The starting design is a nanobody directed at a bacterial lipoprotein.

Target: MRVISFLTLPLVLAACSPSSPPAGDALFSTLSDLCGQAFEGRVVSDDPRDADWASEILTLHVRECTPGQLRMPMHVGDNRSRTFVLSRVAGGLEFKHEHRHEDGIEDVLSQYGGTTVATPTESHAEFPADQFTRVLFDREGIAVSMQNVWSITLTDTTFTYALDRPGRHFEAEFDLTEPVDAPPPPWGAG

Starting nanobody: QVQLVETGGGLVQAGGSLRLSCAASGSISSINFMGWFRQAPGKEREFVATINIGSGRIYYADSVKGRFTISRDNGKNMVYLQMHSLKPEDTAIYYCAAFRTGKWLEGLEEEYWGQGTQVTVSS

Backbone model:
Amino acid sequence: MRVISFLTLPLVLAACSPSSPPAGDALFSTLSDLCGQAFEGRVVSDDPRDADWASEILTLHVRECTPGQLRMPMHVGDNRSRTFVLSRVAGGLEFKHEHRHEDGIEDVLSQYGGTTVATPTESHAEFPADQFTRVLFDREGIAVSMQNVWSITLTDTTFTYALDRPGRHFEAEFDLTEPVDAPPPPWGAG
Amino acid sequence: QVQLVETGGGLVQAGGSLRLSCAASGSISSINFMGWFRQAPGKEREFVATINIGSGRIYYADSVKGRFTISRDNGKNMVYLQMHSLKPEDTAIYYCAAFRTGKWLEGLEEEYWGQGTQVTVSS
């Protein structure tokens, strides 16, 4: 008579209390839900250094989307040099600018931006210039721009891209309620 | 390098006038904008007036429109600020500034500043 007592190891289900969502998750997911869509915008700030921007239609295209990264070209009229690159990273979001010339060769002033320091909300994230960006800007003779803070603000009707530093403000606003046809790809994509 | 030298500051009674001058020298051929900013004690530096060097387009802060006139001497790389109807709140250090930027590179500019000239408006 063989009695095999199986000791049931108590499976301690570590109750994973739902950890807080990763910082910036709601904002990233809202943008990701716009994937494939394009929107028109305009400069709404008034610094005289940006006066030429006021004459242009801006186009934001949520063009390439993965679970960890959104690539969103922002065209200024017919200039297709700029792509916003938003990435999930440990502790928040990273926001970078990729710039390419018409021939597809990357600009020296490229890959600049930053990682969130202040915790993003569902509607707002700020990206102070990171160390790579500060080194790049110092080297390229634009050292005052090392103080730049980029930001993204989302409402149910608008996407707002802004740049701020002492004595400088740029702001562009895109209408999310009126999607437009996909624009041509950014330079170098294709 | 760009060097900027301001002259023309001083003490003036409210309602009076001053003319500021800025001489630019050095590597100035690619400067896009020149103009004037000011900083009162305990405040951030603020925009007063600029001129786009290429187009000649002029911009003023709302607080100075109608009282201040910016102008440029193309042959001498000089920028002027003619100030009329001065008020005590115009009291500040006035800085000449010059900016070089690439097209469509928002907020990515080389900045050059003079050492500033004091304007004091007494009541």

Numbering runs sequentially along each chain, not by an antibody scheme. All structures and binding outcomes here are computed, and none is measured.

The nanobody binds mainly through its CDR3 loop. Its Glu109 and Glu111 form salt bridges with target Arg49 and Arg165, while its Gly107 backbone hydrogen-bonds to target Ser145, Asn148 and Arg165. Binder Trp104 and Glu106 rest against target Trp53, and binder Leu108 against target Tyr112 and Phe137. Outside CDR3, binder Phe33, Phe47, Thr50 and Tyr59 meet the target loop carrying Pro48 and Arg49.

Each design mutates the parent, the best nanobody so far. Mutated positions are always the binder's, and lie in CDR3 unless noted.

## Design 1

What does Gly102→Val + Glu106→Pro do to the starting design?

Result: The modelled interface improves greatly, and this becomes the parent. Val102 reaches target Leu109, where glycine had no steady contact. Pro106 gives up glutamate's bonds to target Arg82 and Tyr161 but stays against Trp53 and Phe170, aromatic rings that may suit a nonpolar, rigid neighbor. Binder Arg100 also gains hydrogen bonds to the backbone of target Glu140 and Gly141. Neither mutation can be credited alone.

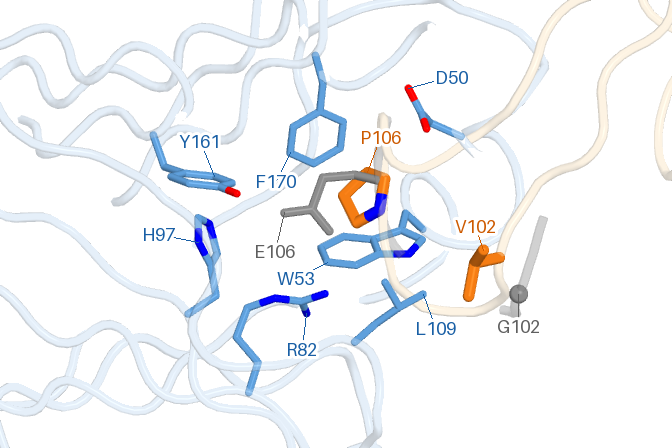
Glu106→Pro and Gly102→Val near target Trp53, Arg82, Leu109 and Phe170, with old side chains gray, new ones orange and target residues blue. Throughout, dashed lines are the polar contacts of just the one model drawn; the text goes by what most predictions agree on, which may be fewer bonds.

## Design 2

How does Tyr59→Thr + Arg100→Lys compare?

Result: Predicted binding is about the same, so the parent stays. In CDR2, Thr59 keeps target Pro48 but loses Ala51. Lys100 retains the hydrogen bond to target Glu140 and trades the one to Gly141 for contact with Ile142, perhaps an even exchange.

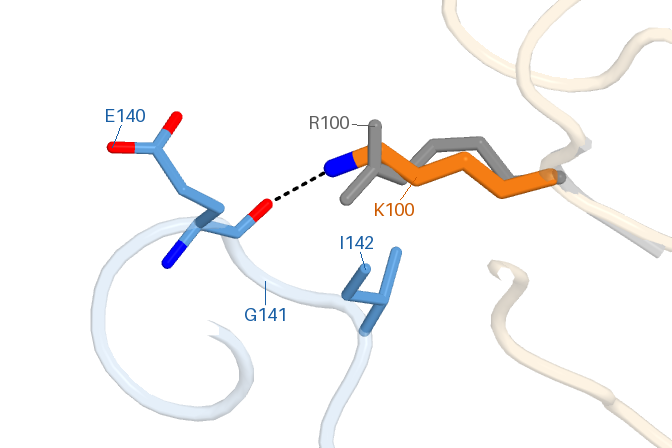
Arg100→Lys with target Glu140, Gly141 and Ile142.

## Design 3

What follows from Phe99→Gln + Leu108→Asn?

Result: This is a far poorer predicted binder, with no reliable pose to inspect. In the parent, Phe99 lies against target Arg49, and Leu108 among target Leu109, Tyr112, Phe137 and Ile142. Polar amides plausibly replace that nonpolar packing badly.

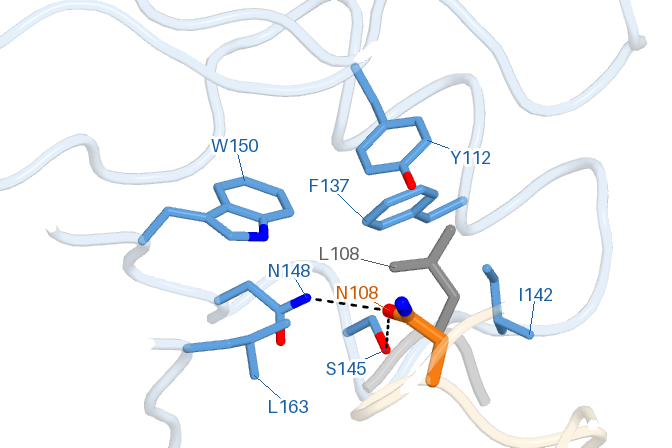
Leu108→Asn with target Tyr112, Phe137 and Ile142.

## Design 4

What is the effect of Phe33→Met + Leu105→Met?

Result: The pair is predicted to be helpful and is carried forward. In CDR1, Met33 takes over phenylalanine's contact with target Arg49. Met105 keeps target His99 and Leu109 and adds Asp107. Flexible methionines may fit these surfaces more closely, though their contributions cannot be separated.

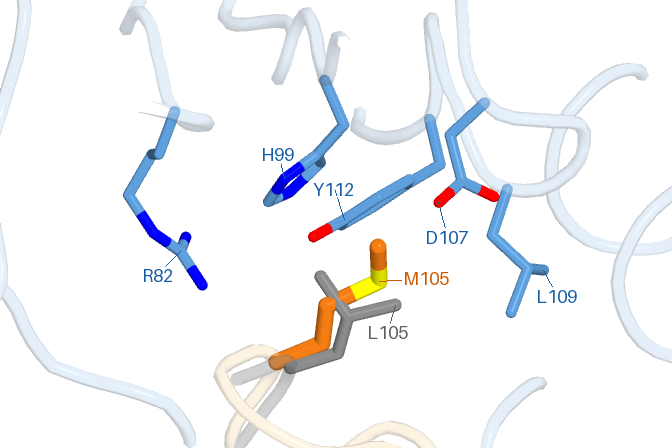
Leu105→Met with target His99, Asp107 and Leu109.

## Design 5

How does the complex respond to Leu108→Trp + Glu111→Asp?

Result: The modelled interface deteriorates sharply. Trp108 leaves leucine's hydrophobic patch and lies against target Arg49 instead. Asp111 loses glutamate's salt bridges to target Arg49 and Arg165. Tryptophan may be too bulky, aspartate too short, or both.

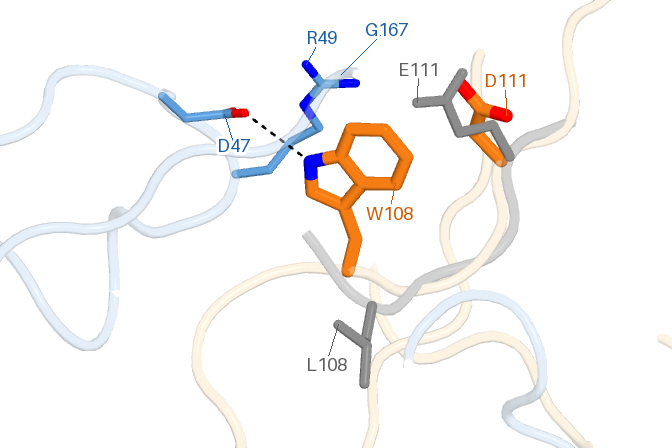
Leu108→Trp and Glu111→Asp near target Asp47 and Arg49, with the old binder laid onto the new pose.

## Design 6

What happens with Met33→Pro + Tyr59→Gln + Phe99→Ser?

Result: These mutations are predicted to destabilize the complex severely. Pro33 in CDR1 still meets target Arg49, and Gln59 in CDR2 contacts Pro48 in place of Ala51. Small Ser99 hardly reaches target Arg49, and binder Thr101 loses it too. Reduced packing around that arginine is one possible cause.

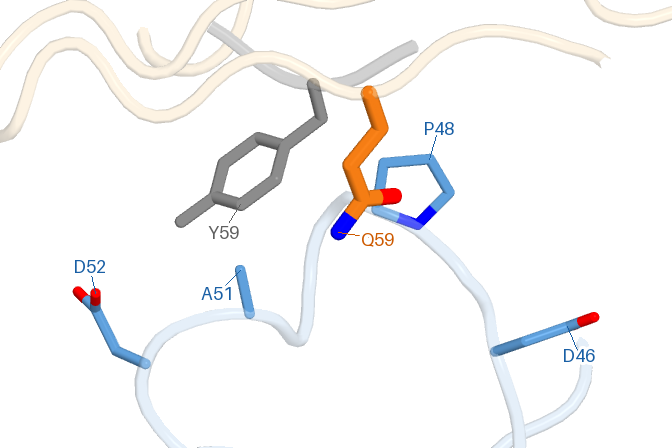
Tyr59→Gln with target Pro48 and Ala51.

## Design 7

Where does Trp104→Gly + Met105→Ile leave the design?

Result: The pair is predicted to be harmless but no better, and the parent stays. Tryptophan's packing on target Trp53, Val76 and Asn79 disappears, and Ile105 only grazes the surface around target His99. Binder Thr101 also loses target Arg49. New contacts may compensate: binder Lys103 forms a salt bridge with target Asp107, and binder Pro106 reaches target Asp50.

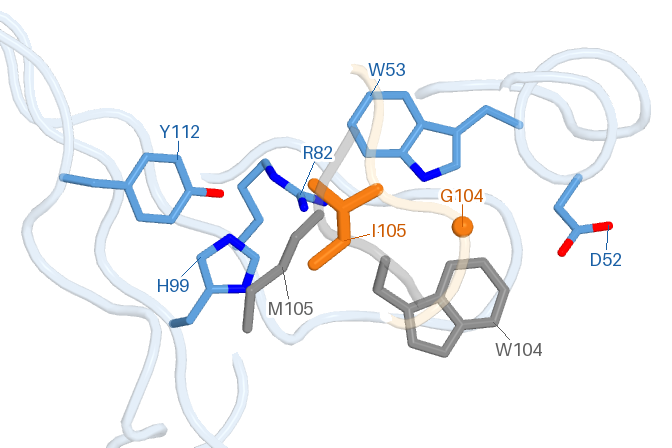
Trp104→Gly and Met105→Ile near target Trp53, Arg82 and His99, with the old binder laid onto the new pose.

## Design 8

What comes of Phe99→Tyr + Glu109→Leu + Glu110→Phe?

Result: Predicted binding is much weaker, and no placement of the nanobody can be trusted. The parent's Glu109 pairs with target Arg49, Arg165 and Arg168, which uncharged leucine cannot do. That is a likely cause, though the changes at Phe99, beside target Arg49, and Glu110, beside target Val144, may contribute.

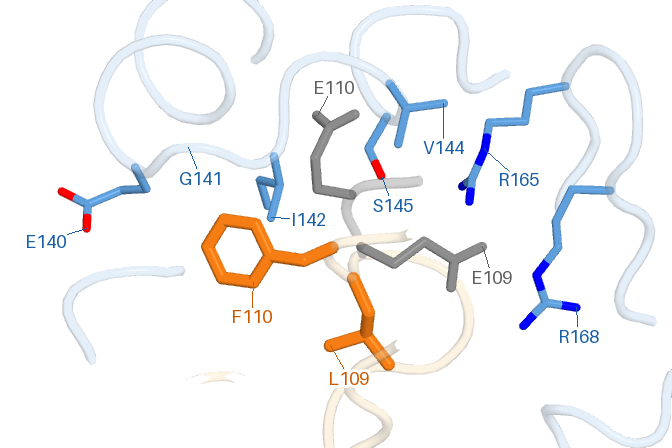
Glu109→Leu and Glu110→Phe with target Val144, Arg165 and Arg168.

## Design 9

How does Lys103→Arg + Glu110→Thr fare?

Result: The modelled interface is essentially as good as before, so the parent stays. Arg103 forms a salt bridge with target Asp52, which lysine only brushed. Thr110 exchanges glutamate's contacts along target Ile142 to Val144 for a hydrogen bond to the Gly141 backbone. A negative charge at 110 appears dispensable here.

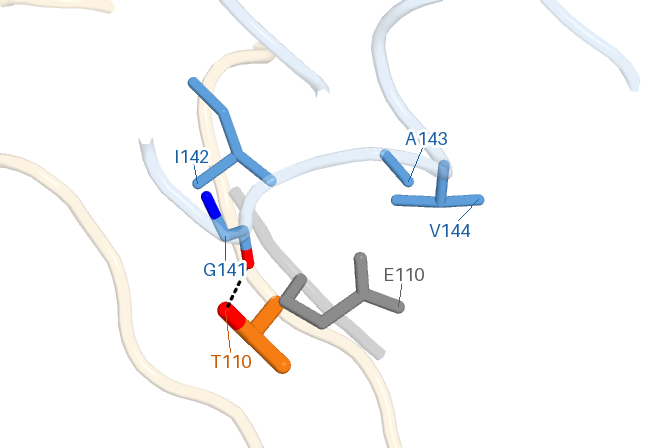
Glu110→Thr with target Gly141, Ile142, Ala143 and Val144.

## Design 10

What does Thr101→Leu + Trp104→Gly + Met105→Ile do?

Result: This is a better predicted binder and becomes the parent. The large side chains at 104 and 105 again give way to little packing, and the binder Lys103 bridge to target Asp107 reappears. The Gly104 backbone hydrogen-bonds to target Trp53.

Only Leu101 distinguishes this from design 7, so it appears to supply the gain in this setting. It holds the contact with target Arg49 that threonine lost there, perhaps because a longer nonpolar side chain better reaches arginine's hydrocarbon stem.

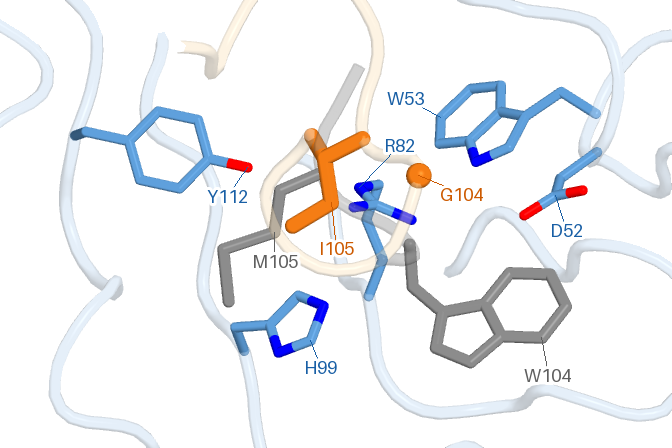
Trp104→Gly and Met105→Ile near target Asp52, Trp53 and His99, with the old binder laid onto the new pose.

## Design 11

What is the outcome of Ile105→Tyr + Leu108→Thr?

Result: The pair is predicted to be harmful. Tyr105 makes hydrogen bonds to target His99 and Asp107 that isoleucine could not, but binder Lys103 loses its bridge to Asp107. Smaller Thr108 keeps target Phe137 while losing Tyr112 and Ile142. The losses seem to outweigh the new bonds.

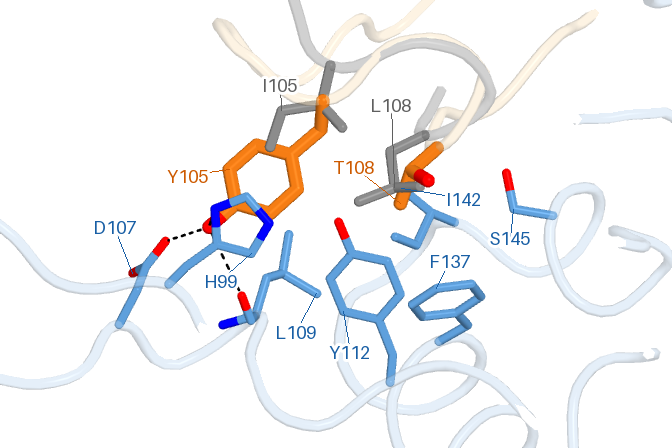
Leu108→Thr and Ile105→Tyr with target His99, Asp107, Tyr112, Phe137 and Ile142.

## Design 12

How does Arg100→Glu + Lys103→Arg affect the complex?

Result: Predicted stability barely changes, and the parent stays. Glu100 loses arginine's hydrogen bonds to target Glu140 and Gly141, suggesting they are not essential. Arg103 preserves the salt bridge to target Asp107 and adds packing on Leu109, which may offset the loss.

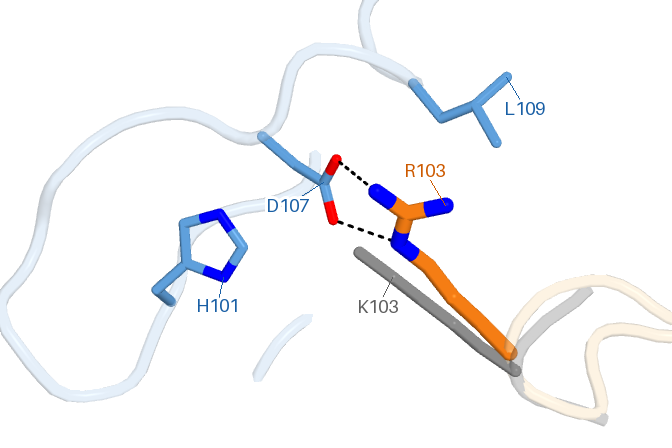
Lys103→Arg with target His101, Asp107 and Leu109.

## Design 13

What happens with Arg57→Ser + Pro106→Leu + Leu108→Phe?

Result: The modelled interface deteriorates greatly. Ser57 in CDR2 loses only a faint contact with target Asp52. Leu106 drops target Asp50 but adds Tyr161 and Leu163, and Phe108 extends to target Ser145 and Trp150. Despite this extra packing, the links from binder Lys103 to target Asp107 and binder Gly104 to target Trp53 break, suggesting a shifted loop.

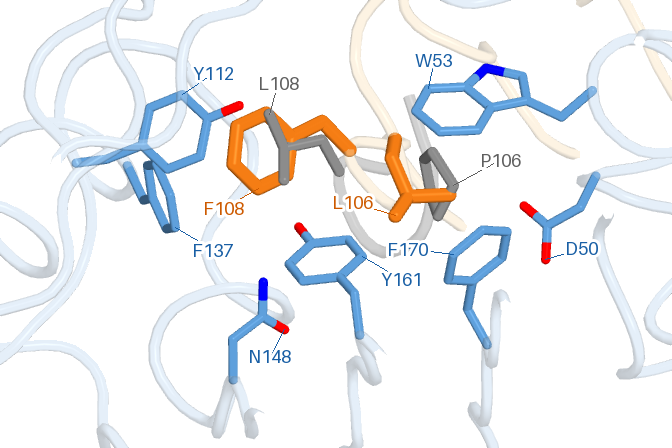
Leu108→Phe and Pro106→Leu with target Trp53, Tyr112, Phe137 and Phe170.

## Design 14

How does Pro106→Leu + Gly107→Trp + Glu111→Ser compare?

Result: A large destabilization of the complex is predicted. Leu106 stays on target Trp53 and Phe170. Trp107 packs near target Tyr161 and Leu163, but glycine's backbone bonds to Ser145, Asn148 and Arg165 vanish. Ser111 cannot keep the salt bridges to target Arg49 and Arg165. Any of these changes could be costly.

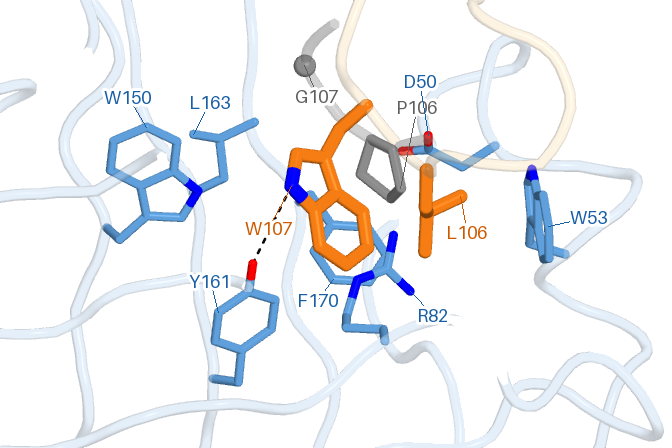
Gly107→Trp and Pro106→Leu with target Trp53, Tyr161, Leu163 and Phe170.

## Design 15

What follows from Pro106→Tyr + Glu110→Arg?

Result: This is a much poorer predicted binder. Tyr106 keeps proline's partners and adds target Val76. Arg110 bonds to the target Glu140 backbone, where glutamate only skimmed nearby residues. Binder Arg100 loses its own bond to Glu140, and the binder Lys103 and Gly104 links break again, so the bulkier residues may be displacing the loop.

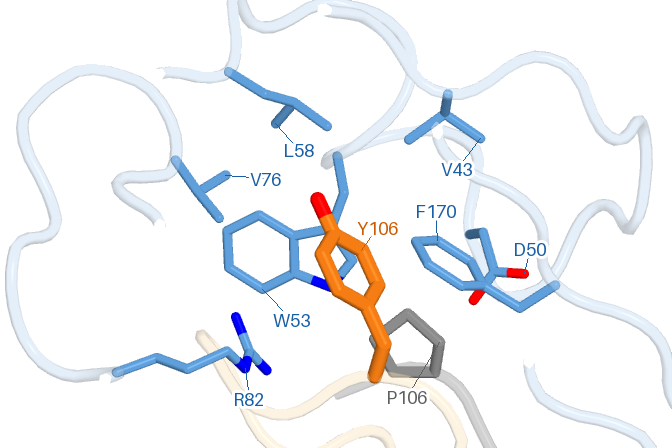
Pro106→Tyr with target Asp50, Trp53, Val76 and Phe170.

## Design 16

What is the effect of Met33→Asn + Pro106→Leu?

Result: The pair is predicted to be very harmful. Asn33 in CDR1 loses methionine's contact with target Arg49. Leu106 trades target Asp50 for Tyr161, and the same Lys103 and Gly104 links disappear. Every replacement of Pro106 shows this pattern, suggesting that proline shapes the loop, although none is tested alone.

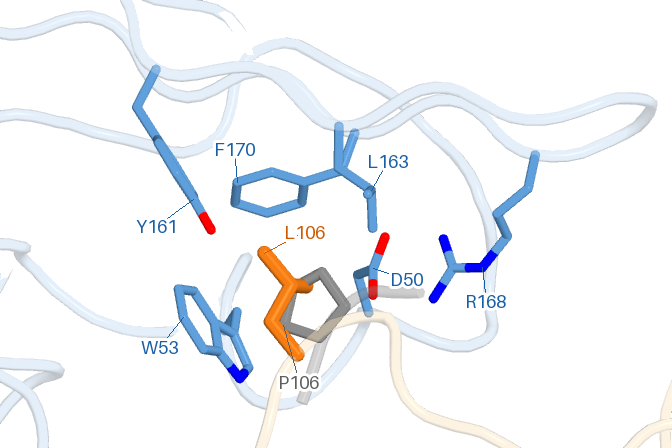
Pro106→Leu with target Asp50, Trp53, Tyr161 and Phe170.

## What this target wants

Design 10 is the best overall, a far better predicted binder than the start, with a confidently modelled interface. It carries Phe33→Met + Thr101→Leu + Gly102→Val + Trp104→Gly + Leu105→Ile + Glu106→Pro.

Final nanobody: QVQLVETGGGLVQAGGSLRLSCAASGSISSINMMGWFRQAPGKEREFVATINIGSGRIYYADSVKGRFTISRDNGKNMVYLQMHSLKPEDTAIYYCAAFRLVKGIPGLEEEYWGQGTQVTVSS

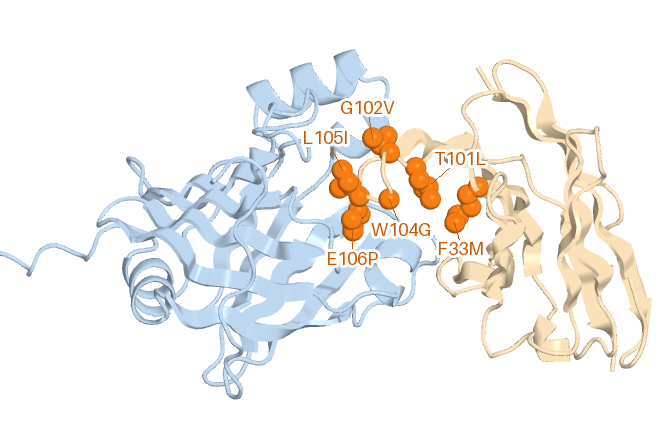
The whole final complex, with the target pale blue, the binder pale orange and side chains that differ from the start as orange spheres.

The predictions favor glutamates at binder 109 and 111, facing the target's cluster of Arg49, Arg165 and Arg168. They also favor nonpolar packing on Arg49 from binder Met33, Phe99 and Leu101. Within CDR3, the preferred pattern is Val102 against target Leu109, lysine or arginine at 103 facing target Asp107, Pro106 against target Trp53 and Phe170, Gly107 for backbone hydrogen bonds, and Leu108 in the patch of target Tyr112, Phe137 and Ile142. Binder positions 59, 100, 104, 105 and 110 accept some substitutions.

Since mutations come in groups, individual preferences remain inferences. On that basis, the predictions argue against shortening or neutralizing the glutamates at 109 and 111, putting polar residues at 33, 99 or 108, and adding bulk at 106 to 108, even where it creates more contacts.